The target is a PqqD family protein from Blautia.

Target sequence: MKIREGFVIREIGGEILGVATGGAAEDFHGMLVLNETAREIWNGLEAGKSEADILELIVERYDVEEETARKDMKHMIEKMKEAGILIP

Starting nanobody, numbered sequentially along the chain: QVQLVESGGGLVQAGGSLRLSCAASGSVTPDDEVGWYRQAPGKQRELVAAIISPRIKFYADSVKGRFTLSRDNAKNTVYLQMNSLKPEDTAVYYCNVKANRDYWGQGTQVTVSS

All structures and effects on binding reported here come from computation, not experiment.

## Candidate 1

Ser53Tyr, Arg55Pro and Tyr59Phe alter the binder's CDR2. Ser53 grazes the target's helix around Met76, and Tyr59 pairs backbones with target Met31. Arg55 pairs backbones with target Asn35, hydrogen-bonds to Thr37 and salt-bridges Asp72.

The combination is predicted to reduce affinity, so the starting design remains the parent. No reliable pose emerges. Proline lacks a backbone NH and might disturb the pairing, but its effect is not isolated.

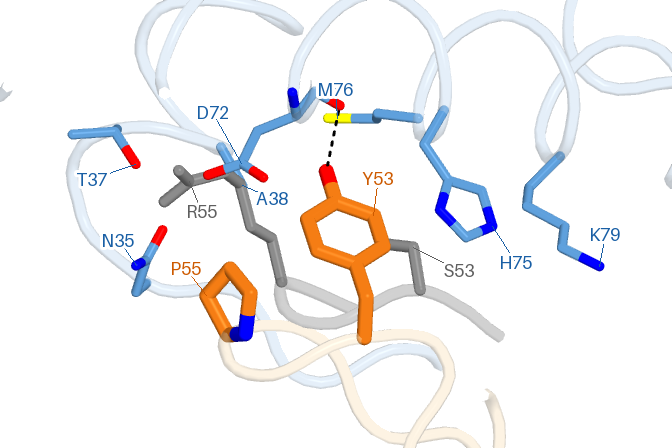
Arg55Pro and Ser53Tyr near target Asn35, Asp72 and His75, with old side chains gray, new ones orange and target residues blue. Only one of the repeated predictions is pictured each time, with dashes for its possible hydrogen bonds; only those that persist from model to model count as bonds in the text.

## Candidate 2

The mutations are Ser53Pro, Ile56Met and Tyr59Glu. Ser53 makes only glancing contact, Ile56 sits against target Leu32 and Met76, and Tyr59 against target Val33.

In the model, they leave binding about as it is, and the parent stays. The Leu32 and Val33 contacts go, but Glu59 keeps the backbone bond and binder Asp61 gains one to target His29, perhaps compensating.

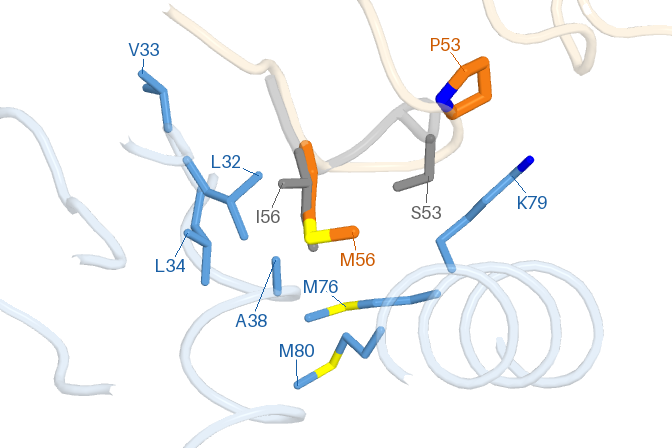
Ile56Met and Ser53Pro near target Leu32, Met76 and Lys79.

## Candidate 3

Arg55Ser shortens the binder side chain that reaches target Asn35, Thr37 and Asp72.

The computed verdict is strongly beneficial, and this becomes the parent. Ser55 keeps only the backbone bond to Asn35, while binder Asp61 now touches target His29. A large gain despite a lost salt bridge suggests that arginine's bulk costs more here than its charge earns.

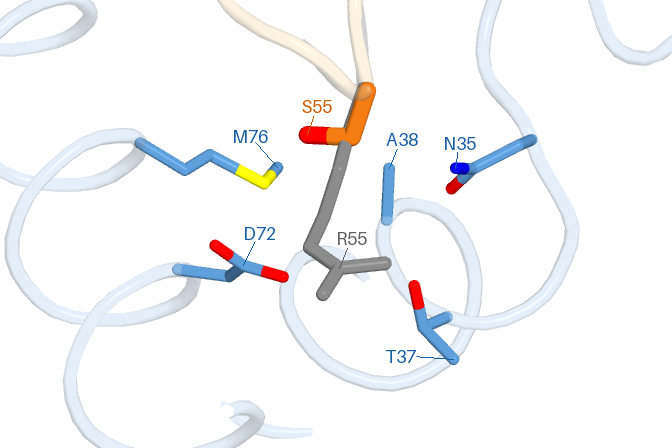
Arg55Ser beside target Asn35, Thr37 and Asp72.

## Candidate 4

Asp31Pro in CDR1 accompanies Ile56Met and Tyr59Arg. Binder Asp31 touches target His75, close to the like charge of Asp72. Ile56 contacts target Leu32 and Met76, and Tyr59 contacts Val33.

The variant is predicted to roughly keep its affinity and is not carried forward. Met56 additionally reaches target Met80 and Arg59 salt-bridges target Glu15, but Pro31 has no lasting contact and Arg59 leaves Val33. Gains and losses may cancel.

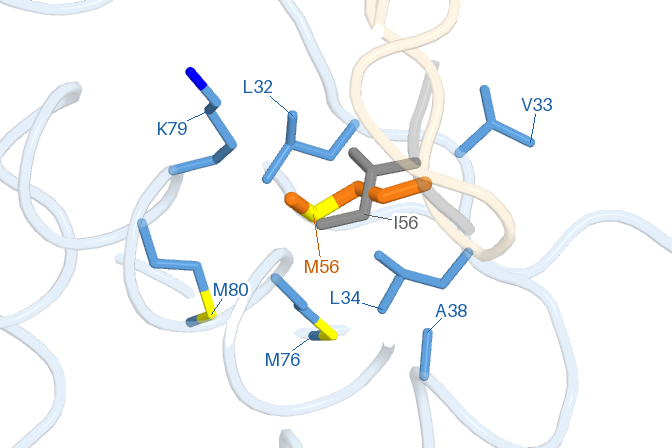
Ile56Met among target Leu32, Met76 and Met80.

## Candidate 5

Ile52Val, Ser53His and Tyr59Asp replace binder residues that respectively lean on target Lys79, graze His75 and cover Val33.

The model suggests lower affinity than the parent's. Val52 retains Lys79 and His53 adds hydrogen bonding to target Asp72. However, Asp59 loses Val33, and binder Lys64 loses target Met31. Reduced nonpolar cover along this strand may outweigh the new polar contacts.

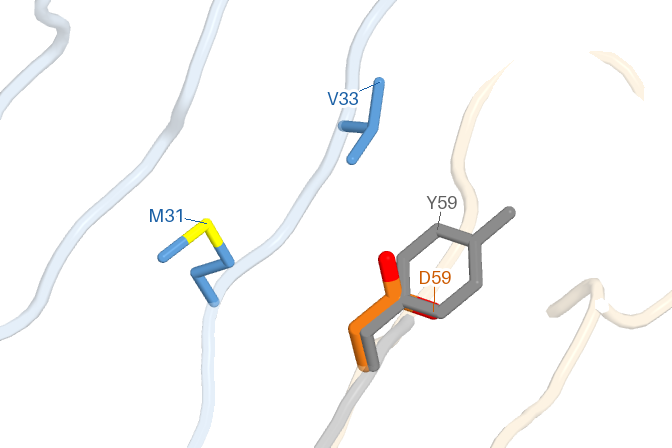
Tyr59Asp beside target Met31 and Val33.

## Candidate 6

This candidate combines Ser53Asp, Ser55Ile and Tyr59Arg. In the parent, Ser53 brushes target His75, while Ser55 and Tyr59 pair backbones with target Asn35 and Met31.

For the modelled complex, this is a strongly affinity-reducing change. Yet contacts grow: Ile55 presses against target Asn35, Ala38, Asp72 and Met76, Asp53 meets His75, and Arg59 salt-bridges Glu15. Arg59 also appears in the neutral candidate 4, so suspicion falls on a branched hydrophobe at 55 or an acid at 53, near the target's Asp72.

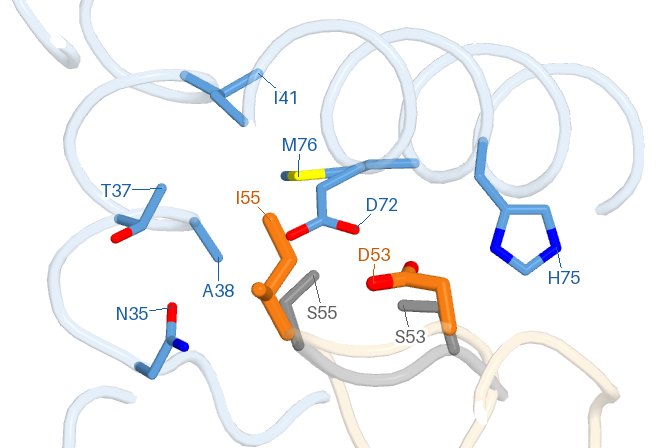
Ser55Ile and Ser53Asp near target Asn35, Ala38, Asp72 and His75.

## Candidate 7

Gly replaces the binder ring lying against target Phe28, Gly30 and Leu32, in the single mutation Phe58Gly.

Its predicted effect is to weaken binding greatly, and no dependable pose remains. The ring probably anchors CDR2 on this nonpolar patch, and glycine may also loosen the binder's strand.

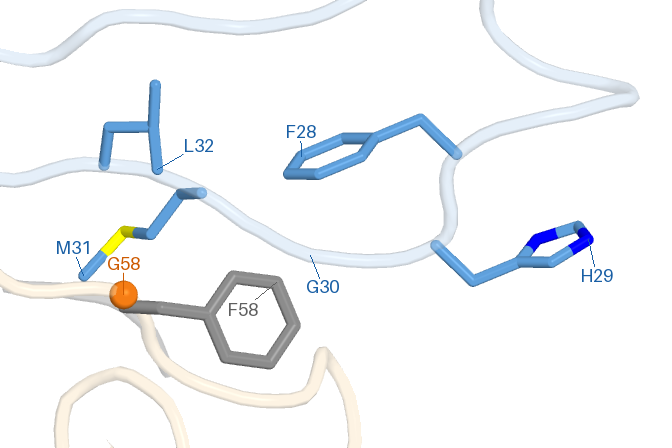
Phe58Gly opposite target Phe28, Gly30 and Leu32.

## Candidate 8

The mutations are Asp31Ser, Ser55Asp and, in CDR3, Asn100Asp. Asp31 touches target His75, Ser55 holds target Asn35 through the backbone, and Asn100 has no steady partner.

The prediction is beneficial, making this the new parent. Asp55 adds a hydrogen bond to Asn35 and touches target Ala38, despite the like charge of nearby Asp72. Ser31 makes a backbone hydrogen bond with His75, binder Lys64 salt-bridges target Glu15, and Asp100 stays unengaged. A short polar group plausibly suits Asn35, though no single mutation can take the credit.

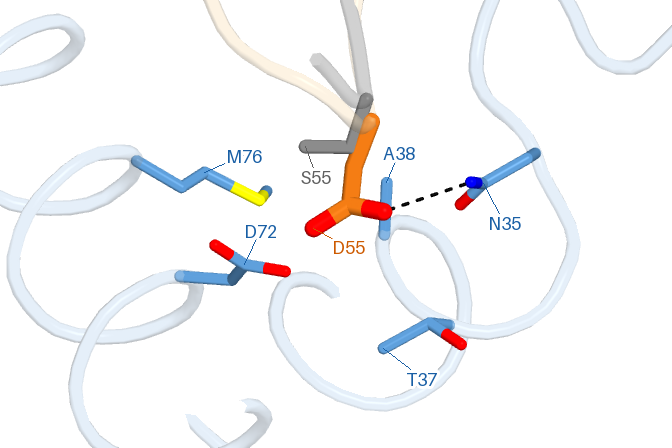
Ser55Asp beside target Asn35, Ala38 and Asp72.

## Candidate 9

Ser31Asp, a reversion, joins Ser53Thr and Ile56Val. Ser31 bonds with target His75, Ser53 skims His75 and Met76, and Ile56 rests on target Leu32 and Met76.

The variant gains predicted affinity and takes over as parent. Asp31 now salt-bridges target Lys71, Thr53 settles against target His75 and Lys79, and Val56 keeps isoleucine's partners. Threonine's extra methyl and the smaller valine may together seat the loop more closely on the helix.

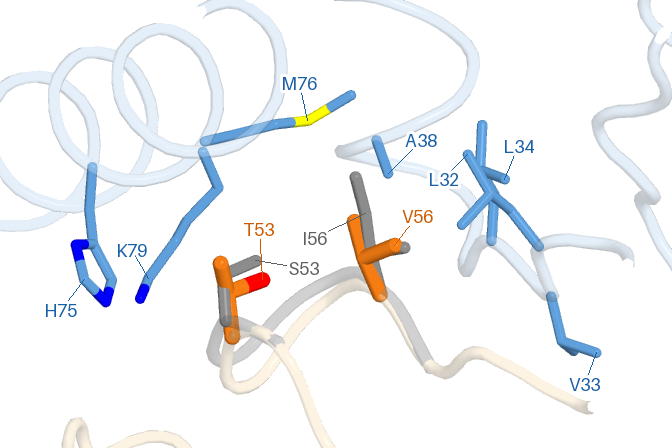
Ile56Val and Ser53Thr near target Leu32, His75, Met76 and Lys79.

## Candidate 10

Phe58Tyr adds a hydroxyl to the binder ring that contacts target Phe28, Gly30 and Leu32.

The model puts affinity far below the parent's. The pose shifts, and Tyr58 touches target Met31 instead. The original site apparently has no room or polar partner for the hydroxyl, so an aromatic ring alone does not suffice.

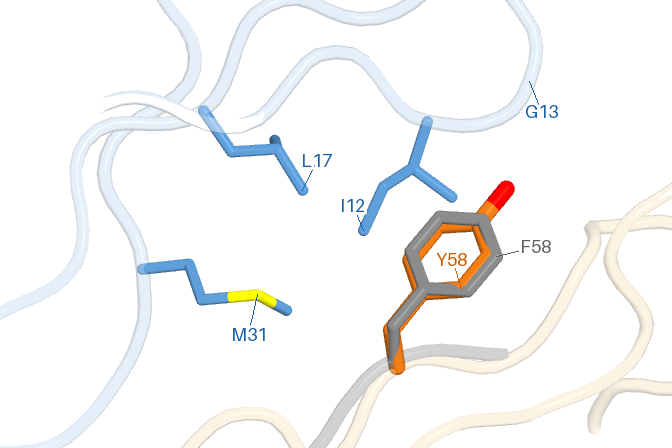
Phe58Tyr near target Ile12, Leu17 and Met31, with the old binder laid onto the new pose.

## Candidate 11

Asp31Arg, Asp55Val and Val56Asn change the binder's salt bridge to target Lys71, its hydrogen bond to Asn35 and its packing against Leu32 and Met76.

Together they are computed to reduce affinity sharply, with no trustworthy pose. Each is a plausible mismatch: a positive charge near lysine, a hydrophobe beside asparagine and an amide on a nonpolar surface.

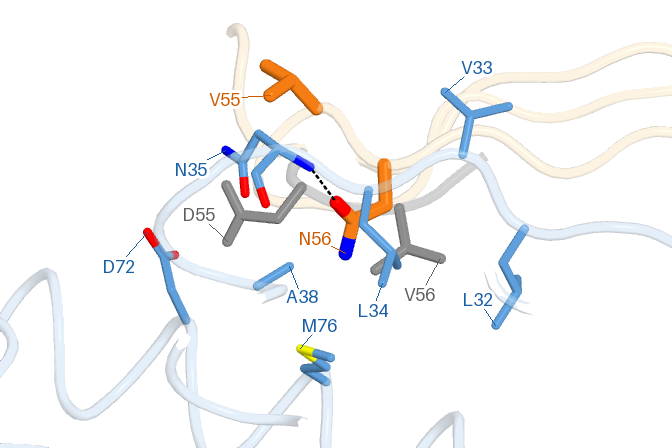
Asp55Val and Val56Asn near target Leu32, Asn35 and Met76.

## Candidate 12

Ile52Phe, Val56Leu and Phe58Asp all replace nonpolar binder residues. Ile52 meets target Lys79, Val56 meets Leu32 and Met76, and Phe58 lies on the adjoining Phe28 patch.

The predicted result is much weaker binding, and the pose is uncertain. Putting a charge in place of the ring could alone explain this, so little is learned about Phe52 or Leu56.

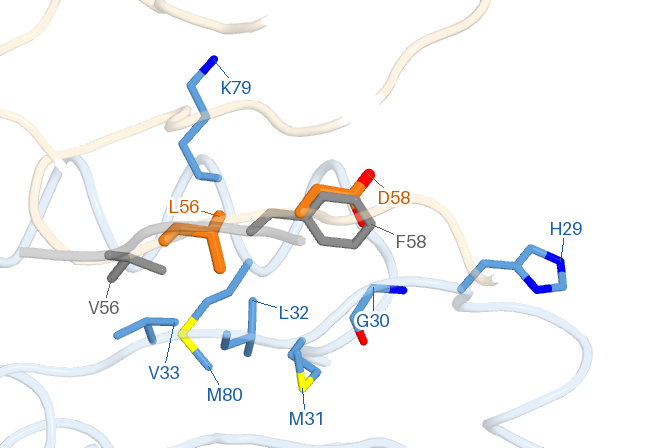
Phe58Asp and Val56Leu near target Gly30, Leu32 and Met80.

## Candidate 13

Asp55Glu, Val56Ile and Asp100Arg each lengthen a binder side chain. Asp55 hydrogen-bonds to target Asn35, Val56 contacts target Leu32 and Met76, and Asp100 has no steady contact.

The computed verdict is detrimental. Glu55 keeps the backbone pairing but loses the additional hydrogen bond, while still lying near target Asp72. Ile56 keeps the same partners and Arg100 finds none. Glutamate may simply be too long for Asn35, although the other mutations could contribute.

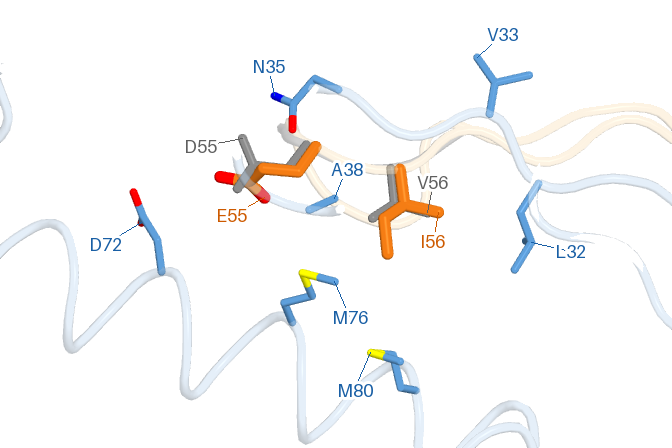
Asp55Glu and Val56Ile near target Leu32, Asn35, Asp72 and Met76.

## Candidate 14

The mutations are Asp31Asn, Phe58Leu and Tyr59Gly. Asp31 pairs with target Lys71, while Phe58 and Tyr59 cover the target's stretch around Gly30, Leu32 and Val33.

The variant loses much of its predicted affinity and yields no convincing pose. Removing both neighboring rings probably undermines the strand pairing, and asparagine cannot keep the salt bridge.

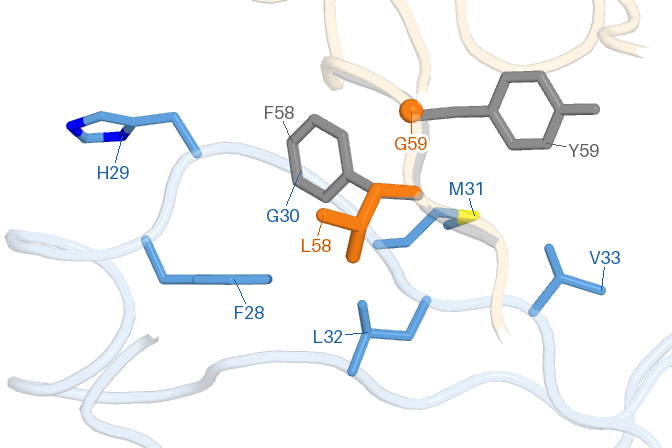
Phe58Leu and Tyr59Gly along target Phe28 to Val33, with the variant laid onto the parent's pose.

## Candidate 15

Thr53Gln, Val56Trp and Lys57Met are tested together. Thr53 touches target His75 and Lys79, Val56 fits against Leu32 and Met76, and Lys57 pairs backbones with target Val33.

The model suggests far lower affinity than before and cannot place the binder reliably. Tryptophan may be too large for the space between target strand and helix, though it is not tested alone.

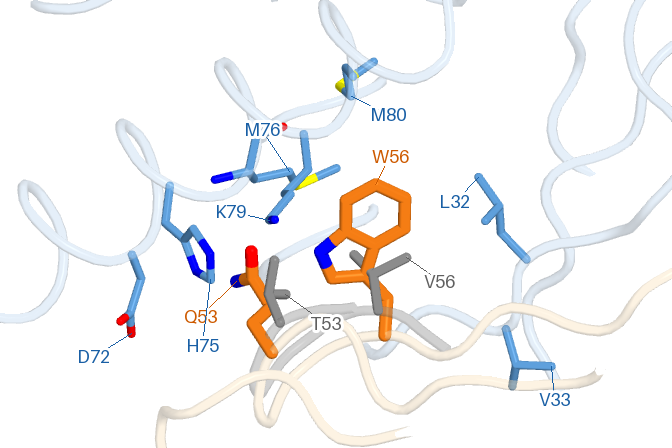
Val56Trp and Thr53Gln near target Leu32, His75, Met76 and Lys79.

## Candidate 16

Pro54Leu replaces a CDR2 residue that only brushes target Asn35 and His75.

This is predicted to be a strongly affinity-reducing change. Leu54 lands against target Asp72, and binder Thr53 loses target Lys79. Proline probably matters by shaping the loop, and leucine is also a poor neighbor for a carboxylate.

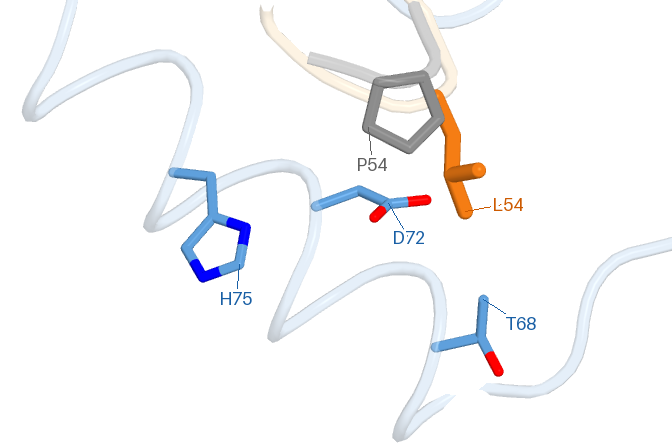
Pro54Leu near target Thr68, Asp72 and His75.

## Candidate 17

Thr53Arg, Lys57Glu and Tyr59Asn alter the binder residue facing target His75 and Lys79, along with those pairing backbones with target Val33 and Met31.

Their computed effect is to weaken binding greatly, leaving no credible pose. Arginine might crowd the helix or repel Lys79, but without contacts the cause stays open.

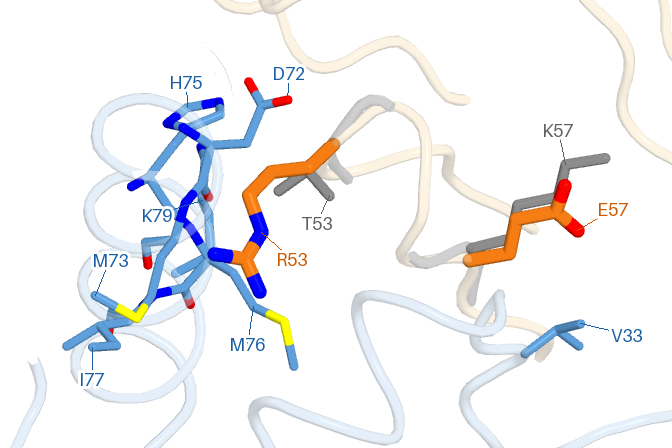
Thr53Arg and Lys57Glu near target Val33, His75 and Lys79, with the variant laid onto the parent's pose.

## The resulting design

Candidate 9 is the best overall, with a confidently modelled interface and far stronger predicted binding than the starting design. Its net mutations are Ser53Thr, Arg55Asp, Ile56Val and Asn100Asp.

Final sequence: QVQLVESGGGLVQAGGSLRLSCAASGSVTPDDEVGWYRQAPGKQRELVAAIITPDVKFYADSVKGRFTLSRDNAKNTVYLQMNSLKPEDTAVYYCNVKADRDYWGQGTQVTVSS

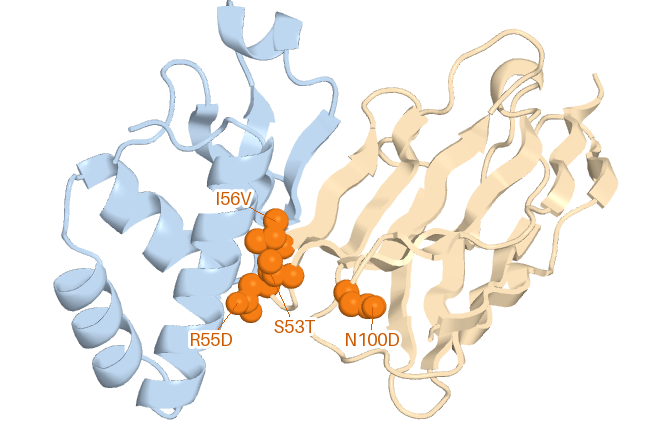
The final complex, with the target pale blue, the binder pale orange and side chains that differ from the start as orange spheres.

## What the predictions favor

The predictions favor a CDR2 that runs along the target's strand, with binder positions 55, 57 and 59 pairing backbones with target Asn35, Val33 and Met31. Position 58 does best as phenylalanine against target Phe28, Gly30 and Leu32, and Pro54 is worth keeping, probably for loop shape. Position 55 prefers a short polar side chain, serine or aspartate. Position 56 suits a modest hydrophobe against target Leu32 and Met76. Tyr59 covers target Val33, though some replacements appear in neutral combinations.

On the target's helix, the favored design places binder Thr53 against His75 and Lys79 and binder Ile52 against Lys79, while CDR1 Asp31 and Glu33 salt-bridge target Lys71 and Lys79. Framework Asp61 and Lys64 add contact around target His29 to Met31.

The clearest things to avoid are replacing Phe58, even with tyrosine, leucine at 54 and arginine at 55. Evidence from combined mutations also argues against hydrophobes at 55 and very bulky or polar residues at 56. Extra contacts and salt bridges do not by themselves improve predicted binding.